The binder covers a patch of strands and loops, dotted with histidines, on a DUF4399 domain-containing protein from unclassified Gemmatimonadaceae. The patch offers side chains to lean against and exposed backbone for hydrogen bonds.

The target sequence is: MPIRFLAAALLAVVSAAPTLRAQATPAQTPAPEISIREPRDGATVPRTFTVVFGLKNWGVAPASVNFPRTGHFHILINTDAGAPGTLIPADSLHRHFGTGAIETTLTLAPGTYTLRAVLGDHEHKVISRELVSAPIRITVR

The starting minibinder is: QKILSIEELIKLYYSEFIKEKLTKKEFGYLVYYKYVEQMGYDDDDIELYKKWQKEVDELIEEIVQ

Structure prediction before any mutation:
Amino acid sequence: MPIRFLAAALLAVVSAAPTLRAQATPAQTPAPEISIREPRDGATVPRTFTVVFGLKNWGVAPASVNFPRTGHFHILINTDAGAPGTLIPADSLHRHFGTGAIETTLTLAPGTYTLRAVLGDHEHKVISRELVSAPIRITVR
Amino acid sequence: QKILSIEELIKLYYSEFIKEKLTKKEFGYLVYYKYVEQMGYDDDDIELYKKWQKEVDELIEEIVQ
């Protein structure tokens, strides 16, 4: 190959590099997504049933771990989460899974319930409203 | 590592209760969270959950007057 061909290739590389830097936008972290994957909305379940969580663009860590963009699951029963930065209650309507479990077992008396998944930070506070799932409605028999 | 009692945790985290201006109820939640964290327990066992929550609430009322 002639030396002129190699020189043309080098110019193309230089030209591409400045164009890429000039078009760079600030890094954007994708919005987090949280869900209850099981049960499905409208499901009928036995008194003891599996809950499977879903999470995108955020990490799961044990409750004691303070690390950026991580948290652990809570289940909210018949109630909604507070504003970001509020302490998540530890009562019969708020179940805590601080080991970093991504699925669990829940036992409820027969009846109709709404469930939400909420991600808490290492201080057990609501991280953001984006990390509060849409509610599902279930019937326990 | 040594498992602290609920009373020991109340004493250990009392400064947080004051600093964060928690209600007694909120402080009870904090103490409960610290207790189960050291135990490695999740709230899937309703009997243990009820037992420990009751004990936390009683000790908070006794000690944090």
């Amino acid at each position: 190959m002639p030396i002129r061909f190699l020189a043309a290739a080098l110019l193309a590389v230089v030209s591409a590099a400045p164009t890429l830097r000039a078009q760079a936008t600030p890094a954007q972290t994708p919005a987090p997504e949280i869900s209850i994957r099981e049960p499905r909305d409208g499901a009928t379940v036995p008194r003891t049933f599996t809950v499977v969580f879903g999470l995108k663009n955020w990490g799961v860590a044990p409750a004691s771990v303070n690390f950026p963009r991580t948290g652990h699951f809570h289940i909210l029963i018949n109630t909604d989460a507070g504003a970001p930065g509020t302490l998540i209650p530890a009562d019969s309507l708020h179940r805590h899974f601080g080991t970093g479990a991504i699925e669990t077992t829940l036992t409820l008396a027969p009846g109709t319930y709404t469930l939400r998944a909420v991600l808490g930070d290492h201080e057990h506070k609501v991280i953001s409203r984006e990390l509060v799932s849409a509610p599902i409605r279930i019937t326990v028999r | 590592q040594k498992i602290l009692s609920i009373e020991e945790l109340i004493k250990l985290y009392y400064s947080e209760f004051i600093k964060e201006k928690l209600t007694k109820k909120e402080f009870g939640y904090l103490v409960y969270y610290k207790y189960v964290e050291q135990m490695g327990y999740d709230d899937d066992d309703i009997e243990l959950y009820k037992k420990w929550q009751k004990e936390v609430d009683e000790l908070i009322e006794e000690i944090v007057q």

All structures and outcomes here come from computation, with no laboratory measurement behind them. At the outset, the binder's second helix lies against the target's L87 to A90 loop and nearby histidines, the following loop runs along target R95 to T99, and the third helix meets target A90 to S92. Each variant is built on and compared with the reference, the best design so far.

What happens with E to Q at position 20 and D to F at position 42?

Predicted affinity is much lower, and the binder has no reliable placement. Binder E20, in the first helix, makes no lasting target contact, whereas D42, in the loop, hydrogen-bonds to target T99 and the backbone of G98 and T99. A phenyl ring cannot make such bonds, so position 42 is the likelier cause.

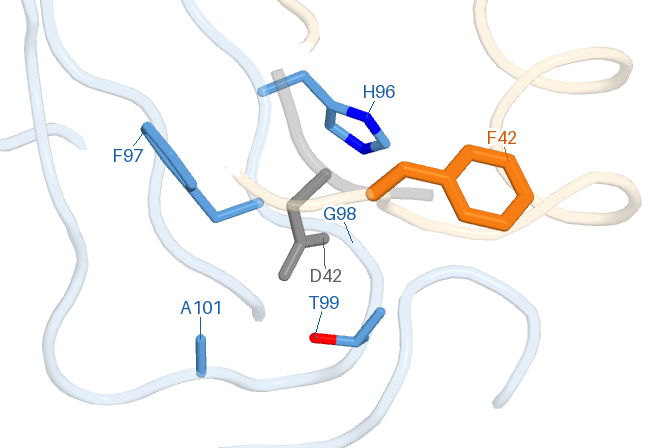
D to F at position 42, laid onto the reference pose near target F97, G98 and T99, with the old side chain gray, the new one orange and target residues blue. The close-ups each come from a single predicted structure, whose polar contacts are dashed; a bond that most other predictions lack is treated as absent in the text.

How do Y to I at position 32, E to D at position 37 and Y to R at position 49 fare?

The variant scores far below the reference, without a dependable pose. Beforehand, binder Y32 rests on target A90, binder E37 bonds to target H124, and binder Y49 bonds to the target backbone from A90 to S92. With all these disturbed together, no single change can be blamed.

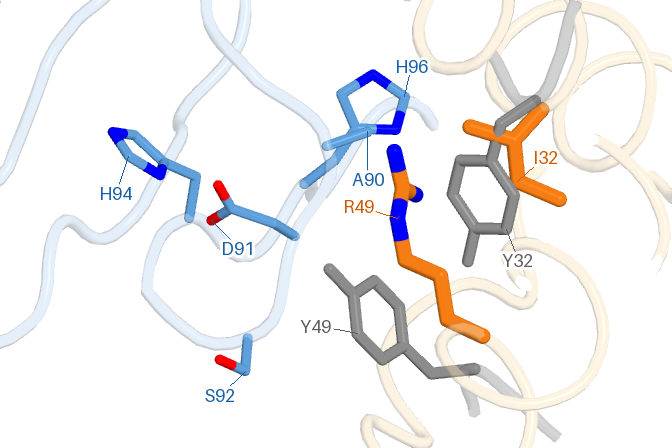
Y to R at position 49 and Y to I at position 32, overlaid on the reference pose near target A90, D91 and S92.

What about Y to H at position 33, K to N at position 34 and E to L at position 37?

Predicted affinity is far lower, and the placement is uncertain. In the second helix, binder Y33 nestles among target H74, H96 and H124 and bonds to the backbone of I88 and P89, while binder K34 has no stable contact. Histidine may fall short of that backbone, and leucine cannot keep E37's bond to target H124.

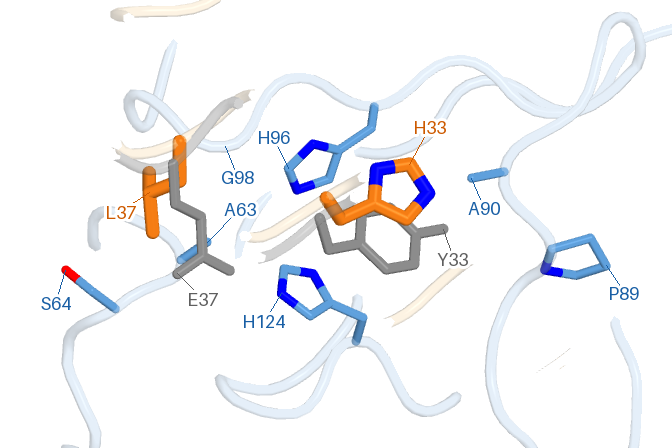
Y to H at position 33 and E to L at position 37, overlaid on the reference pose near target H96 and H124.

What comes of Y to V at position 32, Y to Q at position 33 and Y to F at position 49?

This combination scores far below the reference and yields no trustworthy complex. It strips aromatic rings from beside target A90 and removes the binder Y49 hydroxyl. Lost packing and lost bonds to the target backbone could each contribute.

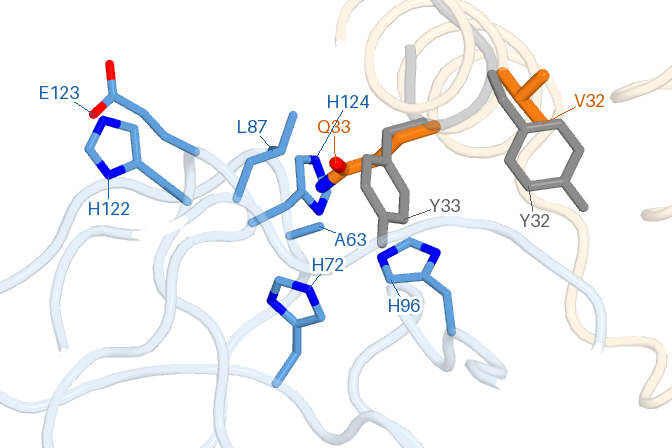
Y to Q at position 33 and Y to V at position 32, overlaid on the reference pose near target L87, H96 and H124.

How does the design respond to E to R at position 16 and Y to M at position 33?

Predicted affinity is about the same, so the reference stays. Binder M33 gives up tyrosine's backbone bonds but lies against target L87, A90, H96 and H124. In the first helix, binder R16 replaces a like-charge encounter with target E123 by a bond to its backbone, though it nears the positive target K125. Gains and losses may cancel.

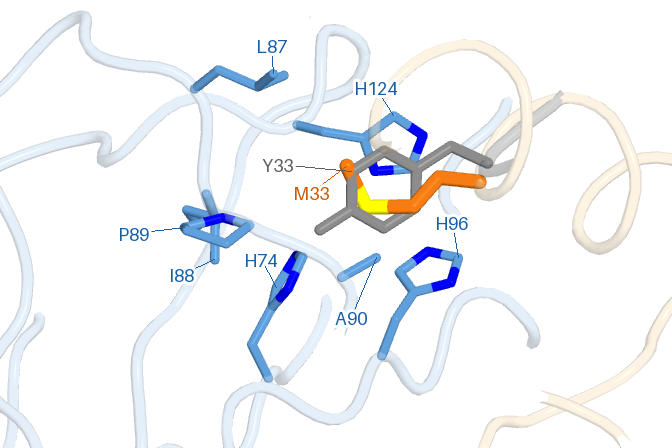
Y to M at position 33, among target L87, A90, H96 and H124.

What does D to S at position 44 do?

It scores far below the reference, with no convincing binding pose. Binder D44, in the loop, only grazes target F97, T104 and T105, so its contacts do not explain the size of the drop.

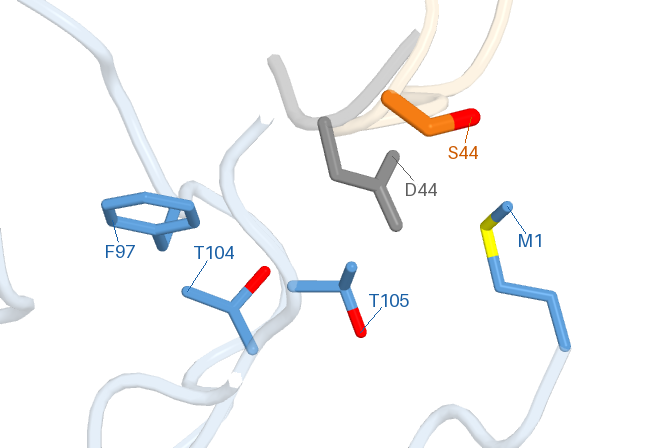
D to S at position 44, with target F97, T104 and T105.

What follows from Y to S at position 33, E to L at position 37 and Q to D at position 53?

Predicted affinity is much lower, and no reliable pose emerges. Serine probably leaves the space of binder Y33 unfilled, and leucine cannot bond to target H124. In the third helix, aspartate cannot donate a hydrogen bond to the target A90 backbone as glutamine can. Their separate effects are unknown.

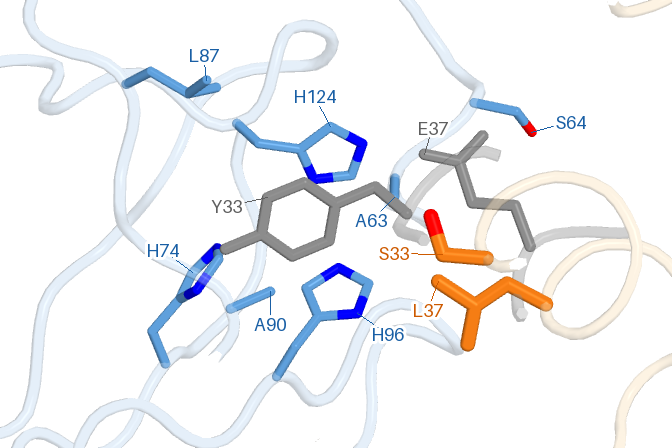
Y to S at position 33 and E to L at position 37, overlaid on the reference pose near target H74, H96 and H124.

What about E to I at position 37?

The variant scores far below the reference and cannot be placed with confidence. Binder E37 touches target A63 and hydrogen-bonds to H124. Since branched, nonpolar isoleucine is the only change, this site appears to favor a polar partner for the histidine.

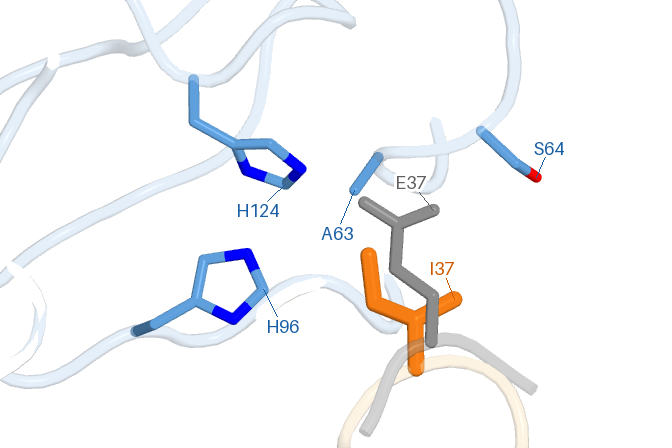
E to I at position 37, overlaid on the reference pose near target A63, H96 and H124.

How do Y to D at position 29 and E to D at position 37 fare?

Predicted affinity is higher, and both changes enter the reference. Binder D29, in the second helix, loses contact with target L87 but stays against P89 and A90 and adds a bond to the A90 backbone. The shorter binder D37 bonds to target H96 as well as H124, and binder D43 also gains a bond to H96. This richer polar network plausibly explains the gain, though neither change is isolated.

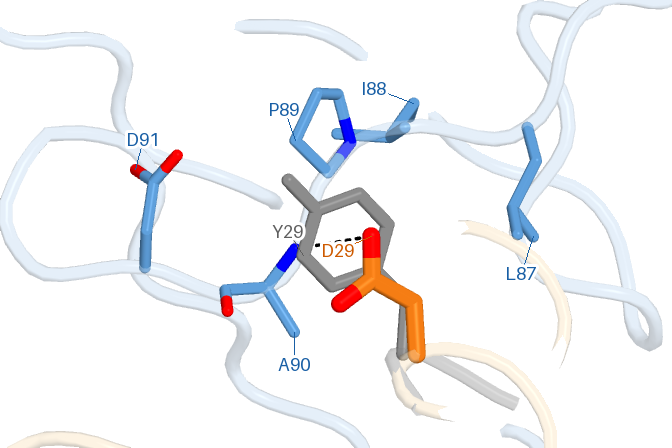
Y to D at position 29, beside target L87, P89 and A90.

What is the effect of Y to M at position 32?

It scores below the reference. Binder Y32 sits against target A90, which methionine hardly reaches. Binder D43 also loses hydrogen bonding to target H96, and a new salt bridge from binder K25 to target D91 apparently does not compensate. The ring may help seat the second helix.

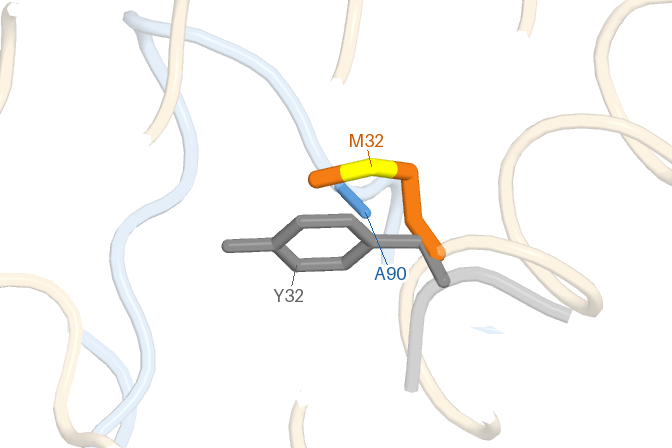
Y to M at position 32, next to target A90.

What happens with D to N at position 42 and D to L at position 43?

Predicted affinity is far lower. Binder N42 keeps aspartate's contacts with target F97, G98 and T99. Binder L43 retains the backbone-to-backbone bond with target H96 but loses the other bonds to it, and binder D37 loses its H96 bond too. That points to position 43, although the charge removed at 42 may also matter.

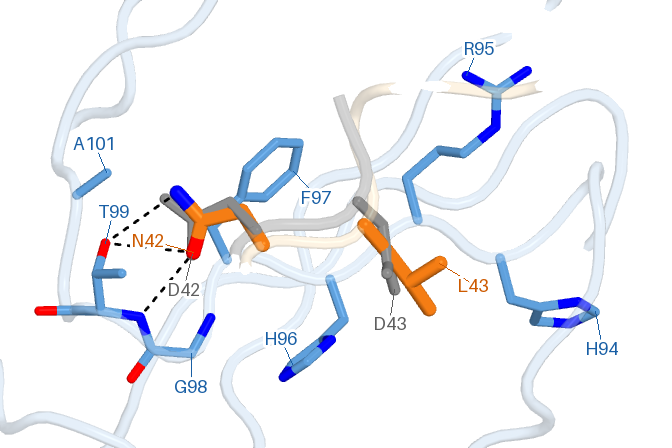
D to N at position 42 and D to L at position 43, along target R95 to T99.

Where does D to Q at position 37 leave the design?

It scores far below the reference. Binder Q37 still bonds to target H124 and now touches A63, but its bond to H96 disappears, as does one from binder D43. A short carboxylate seems to fit between these histidines better than a longer, neutral amide.

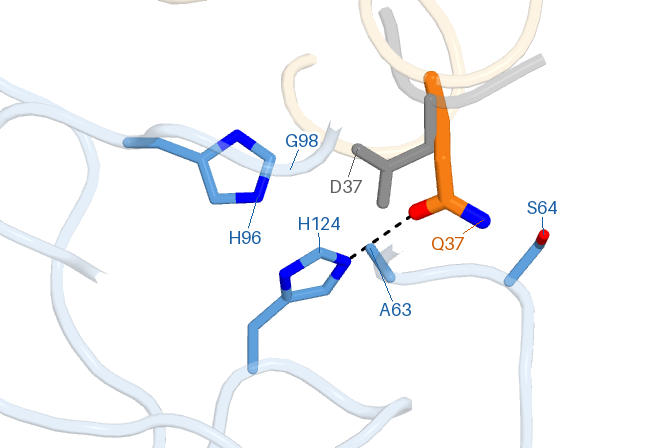
D to Q at position 37, near target A63, H96 and H124.

What comes of V to L at position 36 and D to E at position 43?

The pair has much lower predicted affinity. Binder L36, in the second helix, presses on target H96, which valine only brushes, and binder E43 keeps just part of aspartate's bonding to that histidine. Bonds from binder D37 to target H96 and from binder Y49 to the target A90 backbone also vanish. Either larger side chain might crowd the site.

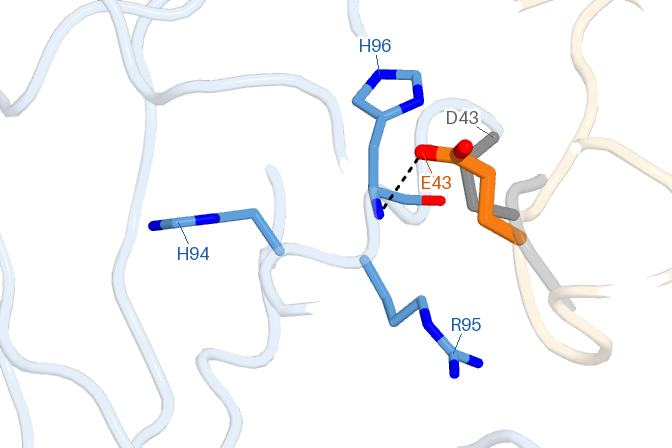
D to E at position 43, beside target H94, R95 and H96.

What does V to S at position 36 do?

The variant scores above the reference and replaces it. Binder S36, like valine, makes only glancing contact with target H96. Elsewhere, binder Y49 trades a backbone bond at target A90 for one at H94 and gains contact with R95. A small polar residue may let the interface settle, but the local contacts give no clear explanation.

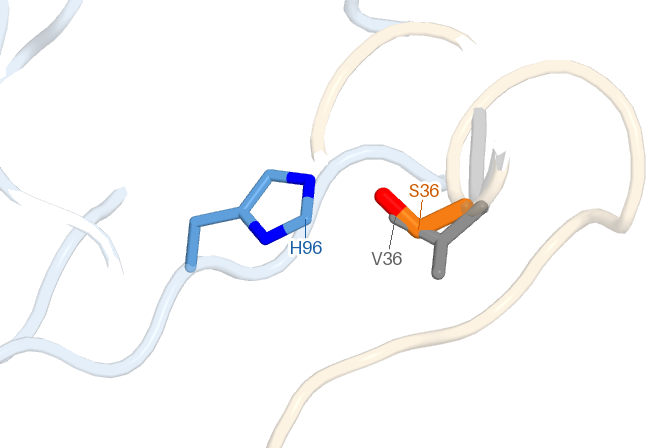
V to S at position 36, next to target H96.

How does D to S at position 44 fare on this reference?

Predicted affinity is again much lower. Both side chains merely skim target F97, T104 and T105. Binder Y49 shifts from target H94 and R95 back to bonding with A90, and binder I46 leaves target S92. The effect may be indirect, perhaps through the shape of the binder's loop.

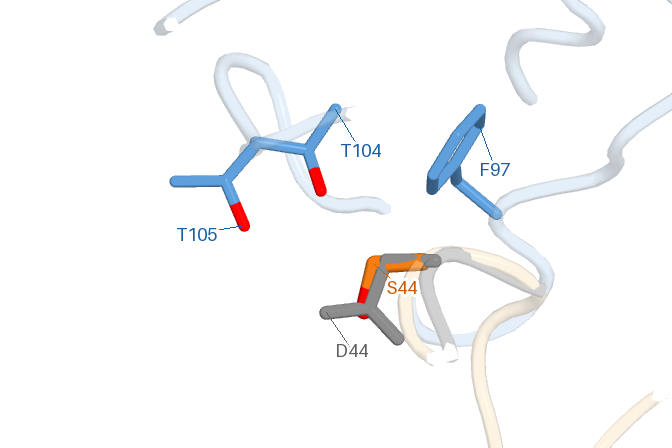
D to S at position 44, near target F97, T104 and T105.

What about S to L at position 36 and D to N at position 44?

Together they score far below the reference. Binder N44 gains a bond to target T104, but binder L36 pushes against target H96, and binder D37 and D43 each lose a bond to that histidine. Both variants carrying L36 disturb this network, which suggests crowding, though leucine is never tested alone.

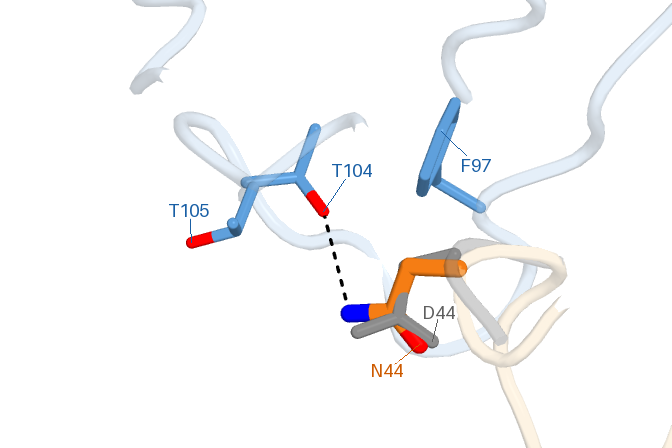
D to N at position 44, with target F97, T104 and T105.

What follows from Y to M at position 41, Y to M at position 49 and Q to R at position 53?

Predicted affinity is higher, and all three changes carry forward. Binder M41, in the loop, stays at the fringe of target H96. Binder M49 lies against target A90 and D91 without tyrosine's backbone bonds, while binder R53 keeps the bond to the A90 backbone. Binder K25 gains a salt bridge to target D91. Added positive charge near that aspartate may help, but the bridge also appears in poorer variants, and no single change can be credited.

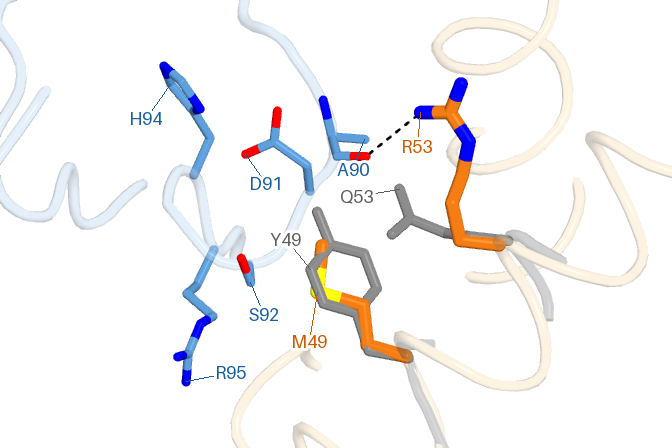
Y to M at position 49 and Q to R at position 53, near target A90, D91 and S92.

What is the effect of S to T at position 5?

It scores about level with the reference and is not kept. Neither residue in this binder loop has a persistent target contact, so the extra methyl group probably has little to act on.

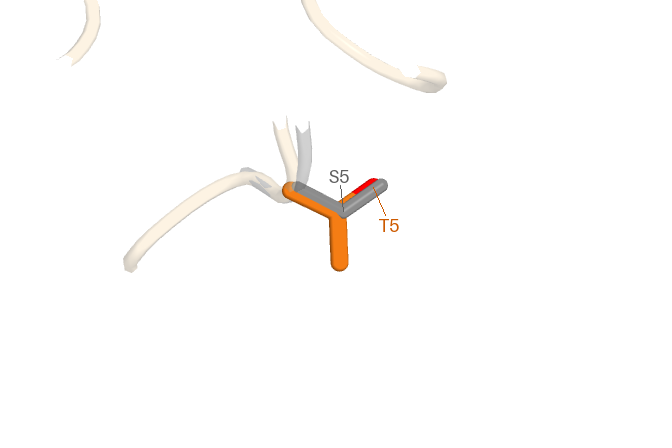
S to T at position 5, with no target residue close enough to draw.

How does the design respond to F to Y at position 17 and D to T at position 44?

Predicted affinity is essentially unchanged, and the reference stands. Position 17, in the binder's first helix, has no lasting target contact either way, while binder T44 rests against target F97. A negative charge at 44 therefore seems dispensable here, and threonine's methyl group may supply packing that serine lacks.

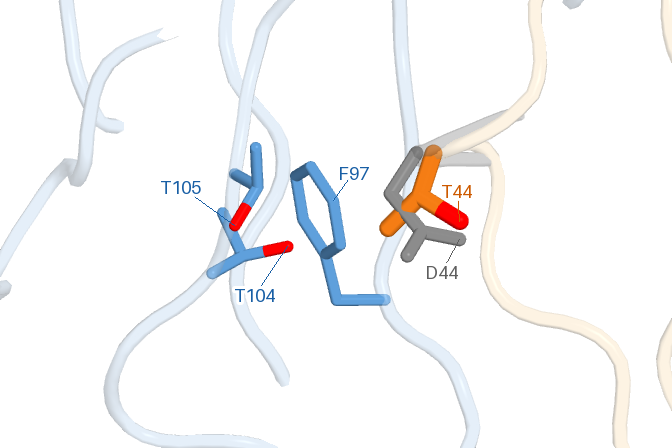
D to T at position 44, beside target F97, T104 and T105.

The best design overall carries D29, S36, D37, M41, M49 and R53. It has a confidently modelled interface and much higher predicted affinity than the start.

Its sequence is: QKILSIEELIKLYYSEFIKEKLTKKEFGDLVYYKYSDQMGMDDDDIELMKKWRKEVDELIEEIVQ

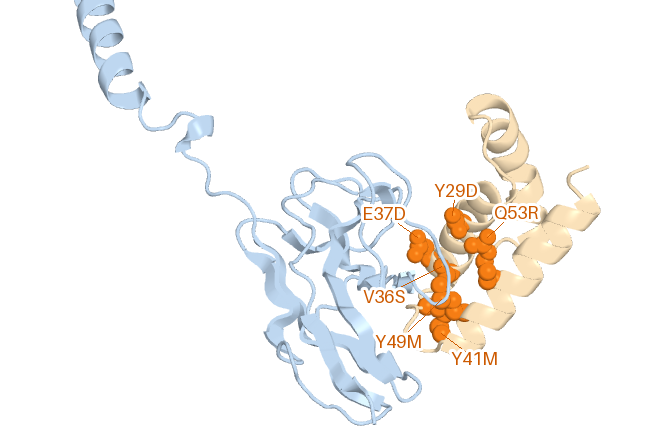
The whole final complex, with the target pale blue, the binder pale orange and side chains that differ from the start as orange spheres.

What does this target want from a binder?

The predictions favor short polar side chains around target H96: aspartate at binder position 37, bridging H96 and H124, and aspartate at 43, bonding to the H96 backbone and side chain. Binder D42 extends the bonding to target G98 and T99, and a small serine suits position 36. Position 33 appears to need a sizeable side chain that packs among the histidines, either tyrosine or, alongside R16, methionine. Along the target's L87 to S92 loop, the predictions favor binder Y32, with D29, M49 and R53 supported only as parts of combined changes.

They disfavor isoleucine or glutamine at binder position 37, methionine at 32 and serine at 44, where aspartate or probably threonine serves despite little contact. Less certainly, since the evidence comes from combinations, they argue against leucine at 36, smaller polar residues at 33, phenylalanine at 42, and leucine or glutamate at 43.